# Substitutions in a minibinder against a DUF2247 family protein from Pantoea

The target is a DUF2247 family protein from Pantoea; the sequence shown may be one domain of it. The binder is a 64-residue minibinder.

Target sequence: MSNSKLNLLKKLQWLDWGTLYMGAKGLPDVTVDPADISDYACSQINEVDGANDVFISVAELAYCDAISDETLKHLERLAEWDNIDIQLSARKWRLVAFMKLLDDLNDDYIYALLDLNIFWNQWKGSDTPDVVQGVGNNMTPSEFYSMDNFKEVMLKNKKWIDEETNAIHIAMKQH

Starting binder sequence: MKYKKQKAQDFVEAVEYFDKFFIKAKGGKYYLRAENDDETKYYEILEVAYVWIAQNIPDVVILN

Backbone model:
């Protein structure tokens, strides 16, 4: 398994049709290989309980060798059939991508701040947490690229990880 | 002109001091030309700095 973010989803027991769909559809710096889809489908084929169309979709994905529009349609339908919240699926990917970013964070704190800024710009959306203050938002570049600010940013981001992990767990219990 | 390998603190200083930025990615390496009215400096930069400049400097020129 060369996909460290997907492996982390597996360890968290967050891999499902929704996370495969969102990962295959496209998210910042996220990849899903056809083998990841076929492996999951094979694990699910004996547990399919439903209409013939569901079984056919799982069987088609078990033989997945490319991520096509038809692949995405099967994944989307299976996620809908299981009543999976695809917005929650995107949040799962964002969290594991961020955890991997922290594991691989640059040793130089200035470059680490650039890494964090790049990540949050890539994942920018309506639910983006306020975990990194930018240059020009009451900070000069010298104030932003300081060790003191780096420590504050890291505390905020690590706290956010704990809070987001819990929020995702709570949201999953409501399905 | 030969590119100097940019240290992280040099990046902060360059962003504060210069107002025109040109970046280039070639052969798995990344380069920055930074200018103002007074001087021009050339740097070999890390990928993280390249990506940051591309995202955050609106007038950046991306060279081929």
């Amino acid at each position: 398994m060369s996909n460290s973010k997907l492996n982390l989803l597996k360890k968290l027991q967050w891999l499902d049709w929704g996370t495969l769909y969102m990962g295959a559809k496209g998210l910042p710096d996220v990849t899903v290989d056809p083998a990841d889809i076929s492996d999951y489908a094979c694990s699910q084929i004996n547990e399919v309980d439903g209409a013939n169309d569901v079984f056919i979709s799982v069987a088609e994905l078990a033989y997945c060798d490319a991520i096509s529009d038809e692949t995405l349609k099967h994944l989307e339908r299976l996620a809908e059939w299981d009543n999976i919240d695809i917005q929650l699926s995107a949040r799962k990917w964002r969290l594991v991508a961020f955890m991997k970013l922290l594991d691989d964070l640059n040793d130089d704190y200035i470059y680490a701040l650039l890494d964090l800024n790049i990540f949050w710009n890539q994942w920018k959306g309506s639910d983006t947490p306020d975990v990194v203050q930018g240059v020009g938002n009451n900070m000069t570049p010298s104030e932003f690229y300081s060790m003191d600010n780096f420590k504050e940013v890291m505390l905020k981001n690590k706290k956010w990880i704990d809070e987001e992990t819990n929020a995702i767990h709570i949201a999953m219990k409501q399905h | 002109m030969k590119y100097k390998k940019q240290k992280a603190q040099d990046f902060v200083e360059a962003v504060e001091y210069f107002d025109k930025f040109f970046i280039k990615a070639k052969g798995g390496k990344y380069y920055l030309r930074a200018e103002n009215d007074d001087e021009t400096k050339y740097y070999e930069i890390l990928e993280v700095a390249y990506v940051w400049i591309a995202q955050n400097i609106p007038d950046v020129v991306i060279l081929n």

Structures and binding effects alike are computed by a model, not measured in the laboratory.

## Round 1: A8S + Q55M

Two substitutions are made in the starting design: A8S in the binder's first helix and Q55M in its second. The model gives no trustworthy placement of the starting design, so what A8 and Q55 touch cannot be said. The pair is predicted to strengthen binding and becomes the best design so far. S8 now hydrogen-bonds to the target's D108, lies against I110 and Y111, and makes a backbone hydrogen bond to Y111. M55 rests on the target's I118 and N121. The serine hydroxyl and the nonpolar methionine plausibly suit these neighbors, but the round does not separate their effects.

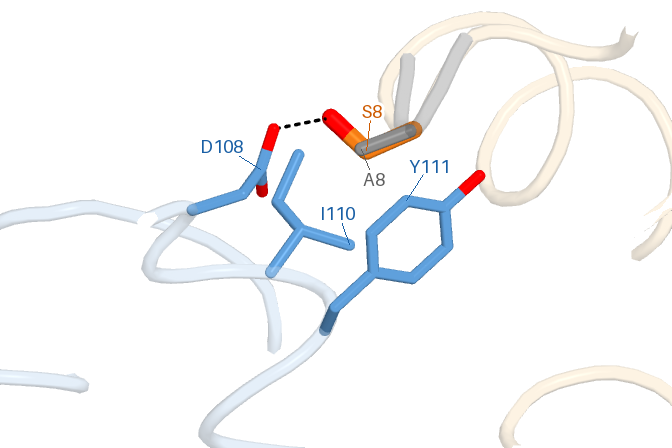
Close-up of A8S with target residues D108, I110 and Y111; the old side chain is gray, the new one orange and the target's residues blue. Only one of the repeated predictions is pictured each time, with dashes for its possible hydrogen bonds; some don't hold up in repeat predictions, and the text doesn't count them.

## Round 2: K7R + S8T

K7 sits in the loop before the first helix and makes only slight contact with the target's Y111. Its neighbor S8 holds D108, I110 and Y111 as described above. K7R keeps the positive charge, while S8T keeps the hydroxyl and adds a methyl group. Together they are predicted to be strongly deleterious, and the best design so far stays as it was. The variant has no reliable pose, so its contacts cannot be read. One possible reason is that the extra methyl crowds a site that accepts serine.

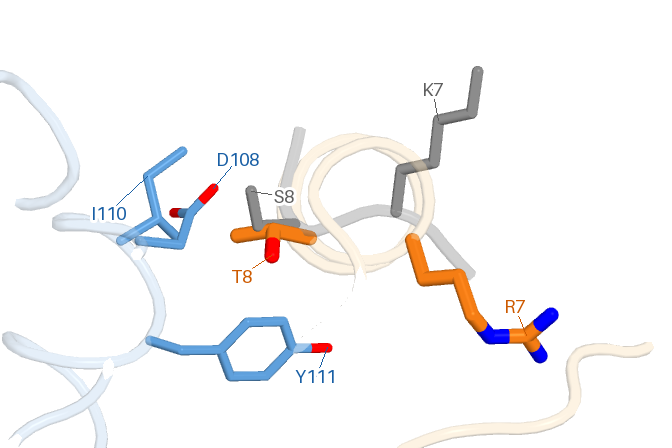
Close-up of S8T and K7R with target residues D108, I110 and Y111.

## Round 3: Q6M

Q6, in the loop ahead of the first helix, makes a backbone hydrogen bond to the target's Y111. Q6M is the only substitution, trading a polar side chain for a nonpolar one of similar length. It is predicted to strengthen binding by a large margin, and it is carried forward. M6 keeps the same backbone hydrogen bond, while V15 elsewhere in the binder loses its contact with the target's P141. The listed contacts therefore do not explain the gain.

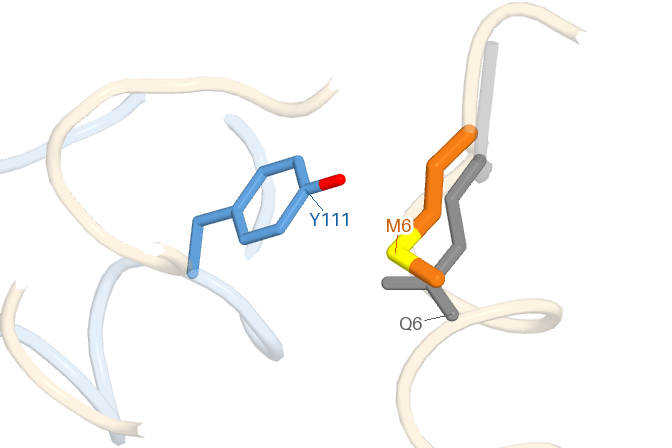
Close-up of Q6M with target residue Y111.

## Round 4: Q9Y + N56R

Q9, in the first helix, only grazes the target's I110. N56, in the second helix, hydrogen-bonds to the target's N117 and N121. Q9Y brings in an aromatic ring, and N56R a long, charged side chain. The pair is predicted to weaken binding and is not kept. Y9 still only grazes I110, R56 has little more than marginal contact with N117 and N121, and M55 no longer touches Q122. A likely reason is the loss of the hydrogen bonds from N56, whose short amide suits the two target asparagines.

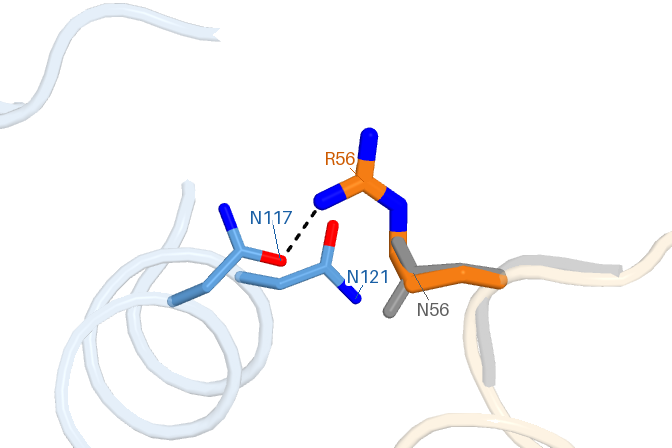
Close-up of N56R with target residues N117 and N121.

## Round 5: F18M + F22E + D59G

None of these three binder positions has a steady contact with the target. F18 and D59 lie in loops, and F22 lies in the first strand. F18M swaps one nonpolar side chain for another, F22E introduces a negative charge, and D59G removes one. The trio is predicted to be beneficial and becomes the best design so far. The new residues do not touch the target either. Elsewhere, V15 regains its contact with P141, while S8 loses its backbone hydrogen bond to Y111 and M55 its contact with Q122. These mixed shifts do not account for the result, and no single substitution can be credited.

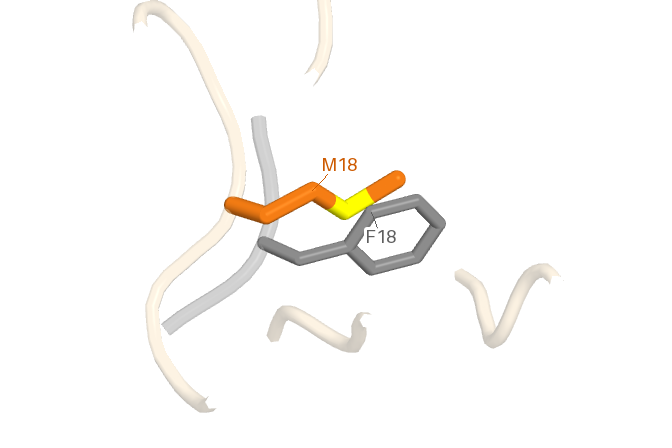
Close-up of F18M, with no target residue close enough to be drawn.

## Round 6: F11Y + V15I + E16K

All three residues lie in the first helix and face the target. F11 sits against L114 and Y145, V15 against P141, and E16 against P141 with a hydrogen bond to S142. F11Y adds a hydroxyl, V15I adds bulk, and E16K reverses a charge. The combination is predicted to weaken binding severely, so the previous design is retained. Y11 keeps both contacts and gains a hydrogen bond to Y145, but I15 loses its steady contact and K16 only brushes S142. The new hydrogen bond probably does not make up for the weakened hold on P141 and S142.

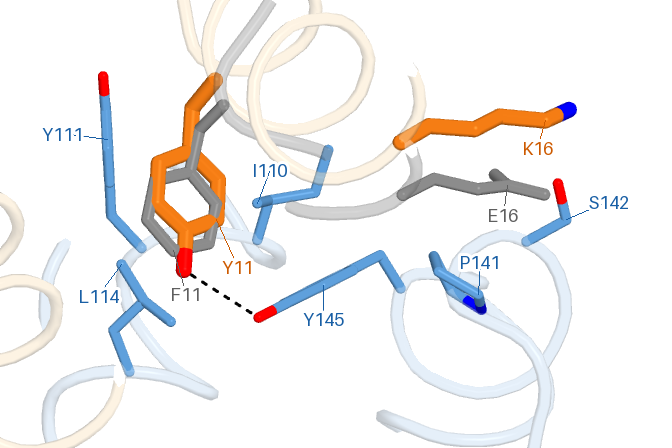
Close-up of F11Y and E16K with target residues I110, Y111, L114, P141, S142 and Y145.

## Round 7: L46P

L46 is in the loop before the second helix, where it lies against the target's Y111. L46P, tested alone, replaces it with a more compact and rigid nonpolar residue. The substitution is predicted to be neutral, and it is not carried forward. P46 still rests on Y111, although M6 loses its backbone hydrogen bond to the same residue. Proline evidently offers enough nonpolar surface to keep the tyrosine contact.

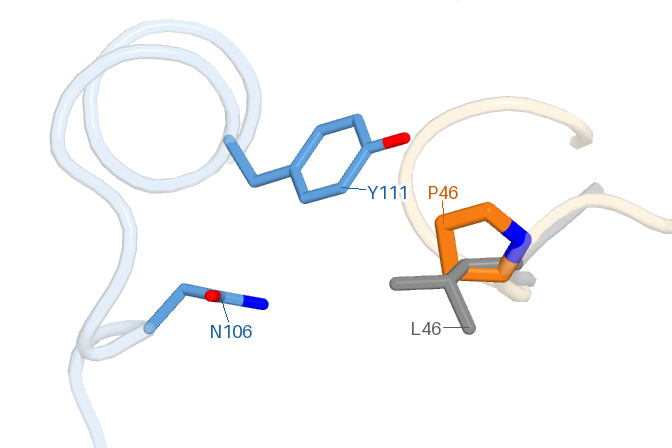
Close-up of L46P with target residues N106 and Y111.

## Round 8: S8A + F11V + V12I

S8 hydrogen-bonds to the target's D108 and touches I110 and Y111. F11 covers L114 and Y145, and V12 sits among I110, P141 and Y145. S8A removes the hydroxyl, F11V replaces the ring with a smaller side chain, and V12I adds a carbon. This trio is predicted to be strongly deleterious and is dropped. No dependable pose is available, so the new contacts are unknown. The loss of the hydroxyl and of the aromatic ring may both contribute, but the round cannot apportion the damage.

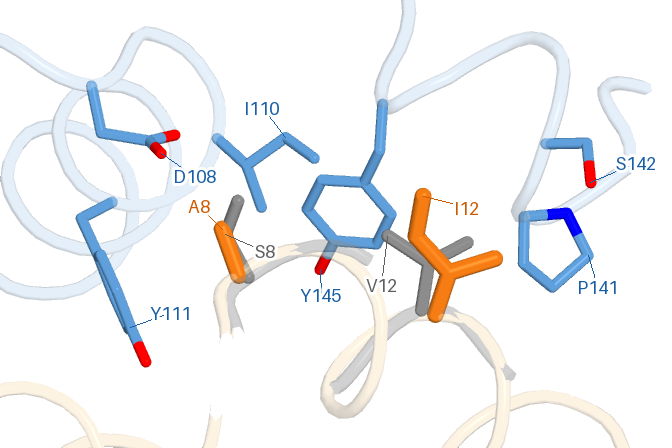
Close-up of V12I and S8A with target residues D108, I110, Y111, P141, S142 and Y145.

## Round 9: F11L + V12A + E16A

The same stretch of the first helix is altered again. F11 touches the target's L114 and Y145; V12 touches I110, P141 and Y145; E16 touches P141 and hydrogen-bonds to S142. F11L removes the ring, V12A trims the side chain, and E16A removes the carboxylate. Binding is predicted to be much weaker, and the best design so far is unchanged. L11 keeps only L114, A12 only Y145, and A16 only P141. The smaller side chains probably cover too little of the target, and alanine cannot replace the hydrogen bond to S142.

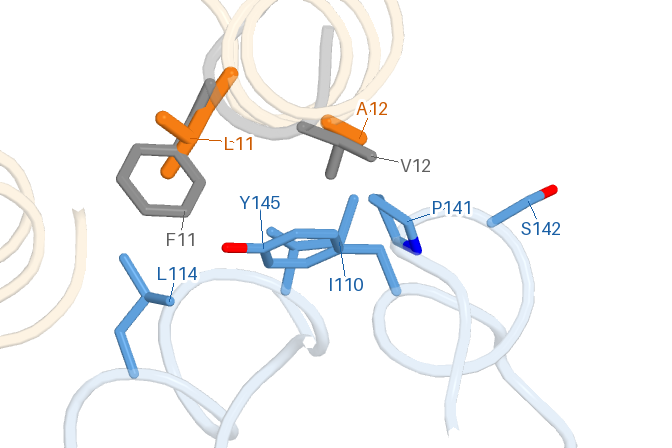
Close-up of V12A and F11L with target residues I110, L114, P141, S142 and Y145.

## Round 10: K7N + V12L + V15A

K7 makes slight contact with the target's Y111, V12 touches I110, P141 and Y145, and V15 rests on P141. K7N removes a charge, V12L lengthens a nonpolar side chain, and V15A shortens one. Together they are predicted to be highly deleterious, and none is adopted. N7 gains a backbone hydrogen bond to Y111. L12, however, loses P141, and A15 has no steady contact. F11 also lets go of Y145, and E16 loses its hydrogen bond to S142. The likely cost is poorer cover of P141 and its surroundings, which the new hydrogen bond does not offset.

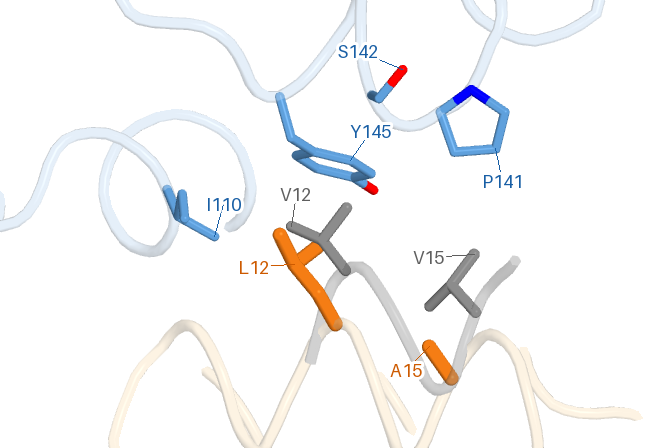
Close-up of V12L and V15A with target residues I110, P141, S142 and Y145.

## Round 11: K7L + Q9N + V15K

K7 and Q9 make only marginal contacts, with the target's Y111 and I110 respectively, while V15 sits against P141. K7L replaces a charged side chain with a nonpolar one, Q9N shortens an amide, and V15K puts a charge at a nonpolar contact. The model predicts a large loss of binding, and the design is rejected. Its pose is too uncertain to show new contacts. A lysine in place of V15 is a plausible contributor, since its charge is poorly matched to P141.

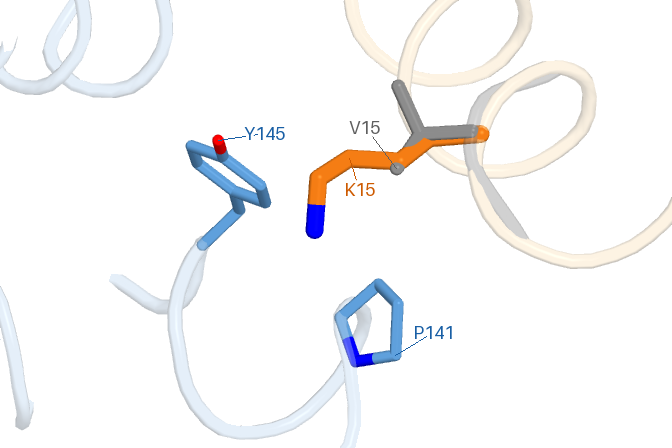
Close-up of V15K, laid onto the earlier design's pose, with target residues P141 and Y145.

## Round 12: S8Q + Q9E + M55A

S8 holds the target's D108, I110 and Y111, Q9 grazes I110, and M55 covers I118 and N121. S8Q substitutes a longer amide, Q9E adds a negative charge, and M55A removes most of a nonpolar side chain. The three are predicted to weaken binding greatly, leaving the best design so far in place. Without a reliable pose, their contacts remain unknown. The larger side chain at position 8 and the lost surface at position 55 are both reasonable suspects, but neither is isolated.

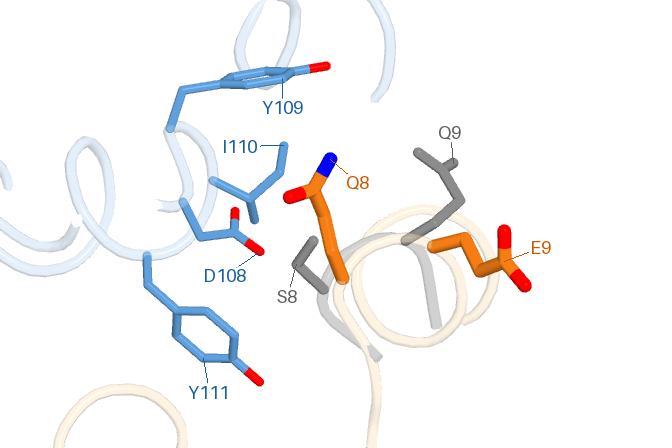
Close-up of S8Q and Q9E with target residues D108, Y109, I110 and Y111.

## Round 13: K7W + F11L + E16Y

K7 lightly contacts the target's Y111. F11 lies against L114 and Y145, and E16 pairs contact with P141 and a hydrogen bond to S142. K7W and E16Y introduce large aromatic side chains, while F11L removes one. The set is predicted to be severely deleterious and goes no further. W7 gains no firm contact, L11 touches Y111 and L114 only weakly, and Y16 only skims P141. V15 also loses P141. Added aromatic bulk apparently does not replace the contacts of F11 and E16.

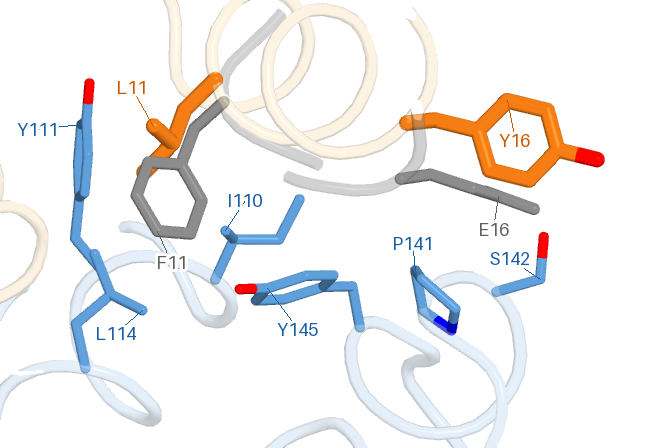
Close-up of F11L and E16Y with target residues I110, Y111, L114, P141, S142 and Y145.

## Round 14: V51M + W52I + N56Y

These substitutions fall in the second helix. V51 rests on the target's I118; W52 spans L114, N117 and I118; N56 hydrogen-bonds to N121. V51M lengthens a nonpolar side chain, W52I replaces a large aromatic one, and N56Y exchanges an amide for a phenol. The round is predicted to weaken binding, and its substitutions are discarded. M51 keeps I118, I52 loses N117, and Y56 has only faint contact with N117 and N121. The smaller side chain at position 52 and the missing amide at 56 probably both matter.

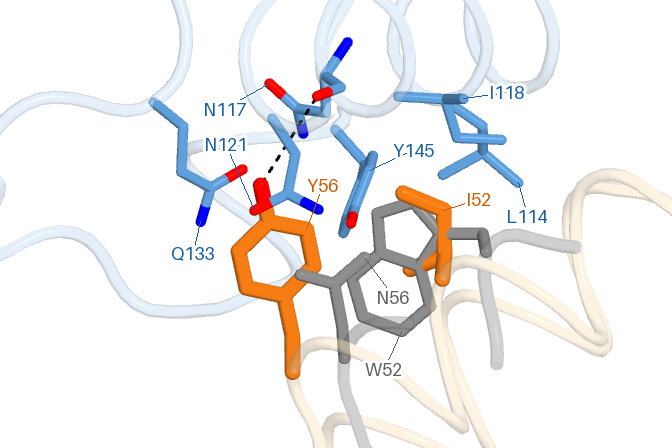
Close-up of W52I and N56Y with target residues L114, N117, I118, N121, Q133 and Y145.

## Round 15: K7E + A49I

K7 again has just a slight contact with the target's Y111, and A49, in the second helix, lightly meets Y111 and L114. K7E reverses a charge, and A49I enlarges a small side chain. The pair is predicted to be strongly deleterious, so the earlier design stands. E7 still makes only slight contact, while I49 now sits firmly against Y111 and W52 gains a hydrogen bond to Y145. In exchange, V48 loses Y111 and D115. The bulkier isoleucine may disturb its neighbor V48, though K7E could also contribute.

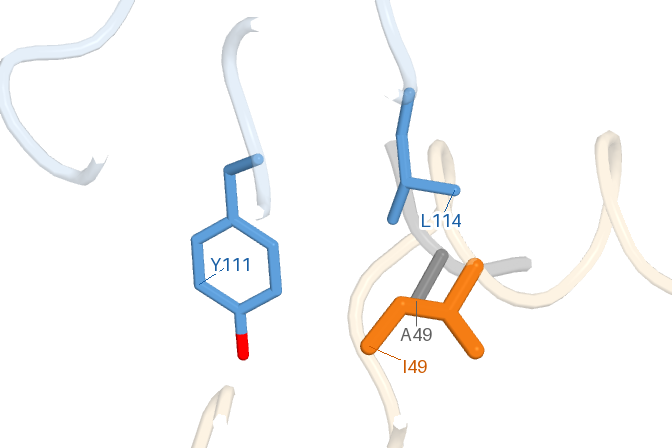
Close-up of A49I with target residues Y111 and L114.

## Round 16: E16I + L46S + W52F

E16 contacts the target's P141 and hydrogen-bonds to S142, L46 lies on Y111, and W52 covers L114, N117 and I118. E16I swaps a charge for a nonpolar group, L46S makes a nonpolar position small and polar, and W52F keeps an aromatic ring but reduces its size. Binding is predicted to be weaker, and the changes are not retained. I16 keeps P141 without the hydrogen bond, S46 barely reaches Y111, and F52 holds all three of its contacts. The losses at positions 16 and 46 are the more visible explanation.

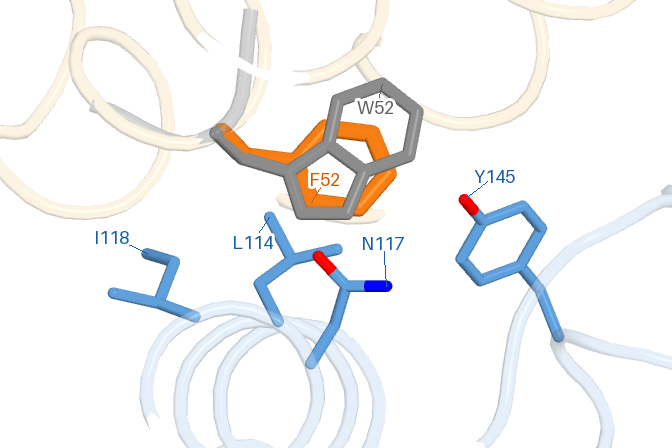
Close-up of W52F with target residues L114, N117, I118 and Y145.

## Round 17: V12F + V48M + M55L

V12 sits among the target's I110, P141 and Y145. V48 touches Y111, L114 and D115, and M55 touches I118 and N121. All three substitutions keep a nonpolar character while changing size and shape: V12F, V48M and M55L. They are predicted to be highly deleterious together, and the best design so far does not change. The variant's pose cannot be trusted, so no contacts explain the result directly. Poor fit of the larger side chains that replace the two valines is a possible reason.

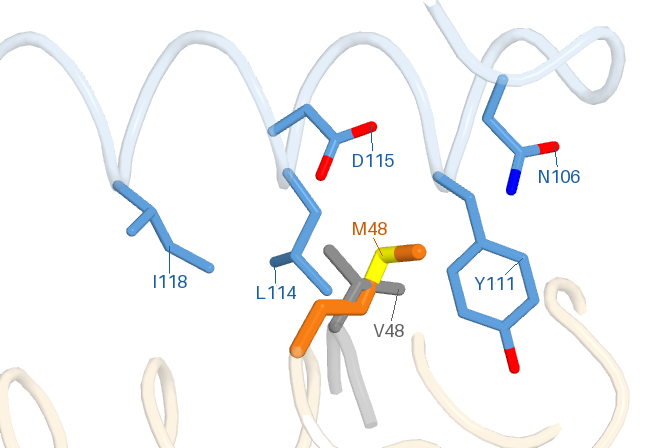
Close-up of V48M with target residues N106, Y111, L114, D115 and I118.

## Round 18: F11L + V51I

F11 rests on the target's L114 and Y145, and V51 on I118. F11L exchanges an aromatic side chain for a branched one, while V51I adds one carbon. The two are predicted to be deleterious, and the parent design is kept. L11 retains L114 but loses Y145, whereas I51 still meets I118. The missing ring at position 11 is the likelier cause, because the contact of position 51 is unchanged, but the pair was not split.

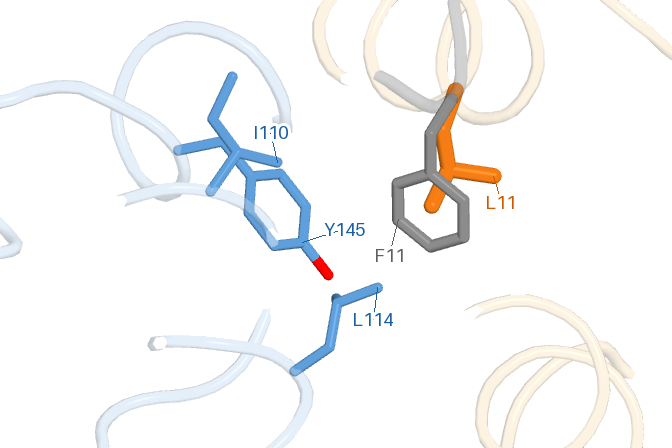
Close-up of F11L with target residues I110, L114 and Y145.

## Round 19: D19T + K26D + L46P

D19 and K26 are in the binder's first strand, without steady contact with the target, while L46 lies against Y111. D19T removes a negative charge, K26D reverses a positive one, and L46P repeats the substitution from round 7. The trio is predicted to strengthen binding and replaces the best design so far. T19 and D26 still do not touch the target. P46 keeps Y111, and M6 loses its backbone hydrogen bond there. Since L46P alone was predicted to be neutral on this same parent, the gain appears to need D19T, K26D or both, though the contacts do not show how.

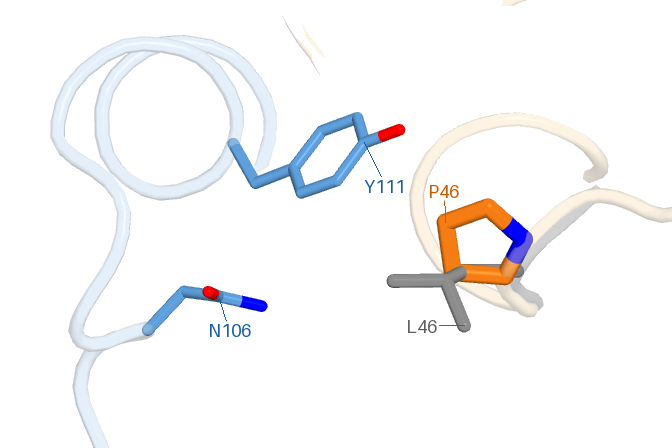
Close-up of L46P with target residues N106 and Y111.

## The final design

The design from round 19 is the overall best, and it is predicted to bind far more strongly than the starting design. It combines A8S, Q55M, Q6M, F18M, F22E, D59G, D19T, K26D and L46P.

Final binder sequence: MKYKKMKSQDFVEAVEYMTKFEIKADGGKYYLRAENDDETKYYEIPEVAYVWIAMNIPGVVILN

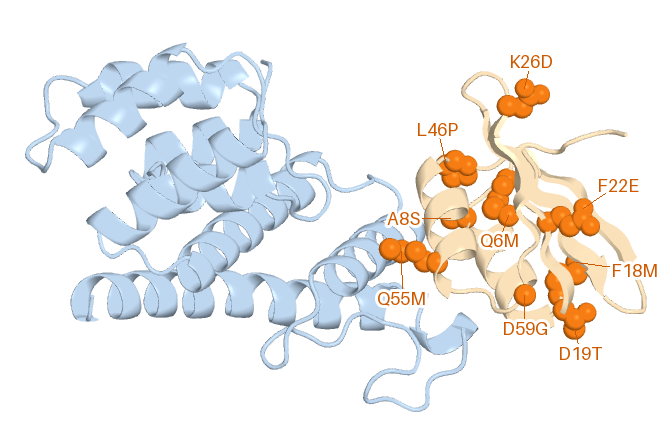
The whole final complex, with the target in pale blue, the binder in pale orange and the side chains that differ from the start as orange spheres.

## What this target wants from a binder

The predictions favor two binder helices that together cover the target's helical stretch from I110 to N121 and reach P141, S142 and Y145.

In the first helix, position 8 favors serine, small and able to hydrogen-bond to D108; threonine, alanine and glutamine all appear in losing rounds. Position 11 favors phenylalanine, which reaches both L114 and Y145. Leucine loses or weakens those contacts in three separate rounds. Tyrosine keeps them, so its poor round may owe more to its partners. Positions 12 and 15 favor valine: smaller, larger and charged replacements all sit in losing combinations. Position 16 favors glutamate, which pairs contact with P141 and a hydrogen bond to S142 that none of its replacements is shown to keep.

In the second helix, positions 48 and 51 favor valine against Y111, L114, D115 and I118, although the evidence at 51 is weak because its replacements keep their contact. Position 52 favors a large aromatic residue, and tryptophan also hydrogen-bonds to N117 in the final model. Position 55 favors methionine over I118 and N121. Position 56 favors asparagine, whose amide serves N117 and N121 better than arginine or tyrosine does.

In the loops, methionine at position 6 has the clearest support, having been tested alone, though its benefit is unexplained. Position 46 needs a nonpolar residue against Y111, and leucine and proline are predicted to be about equal there. Lysine at position 7 touches little, yet all five of its replacements fall in losing rounds, always with partners, so leaving it alone is the cautious choice.

What to avoid, on these predictions, is charge against P141, loss of the ring at position 11, extra bulk at position 49, and loss of the hydrogen-bonding groups facing D108, S142 and the two asparagines. Most of these lessons come from combined substitutions and remain provisional. Gains can also come from positions that never touch the target, as rounds 5 and 19 suggest.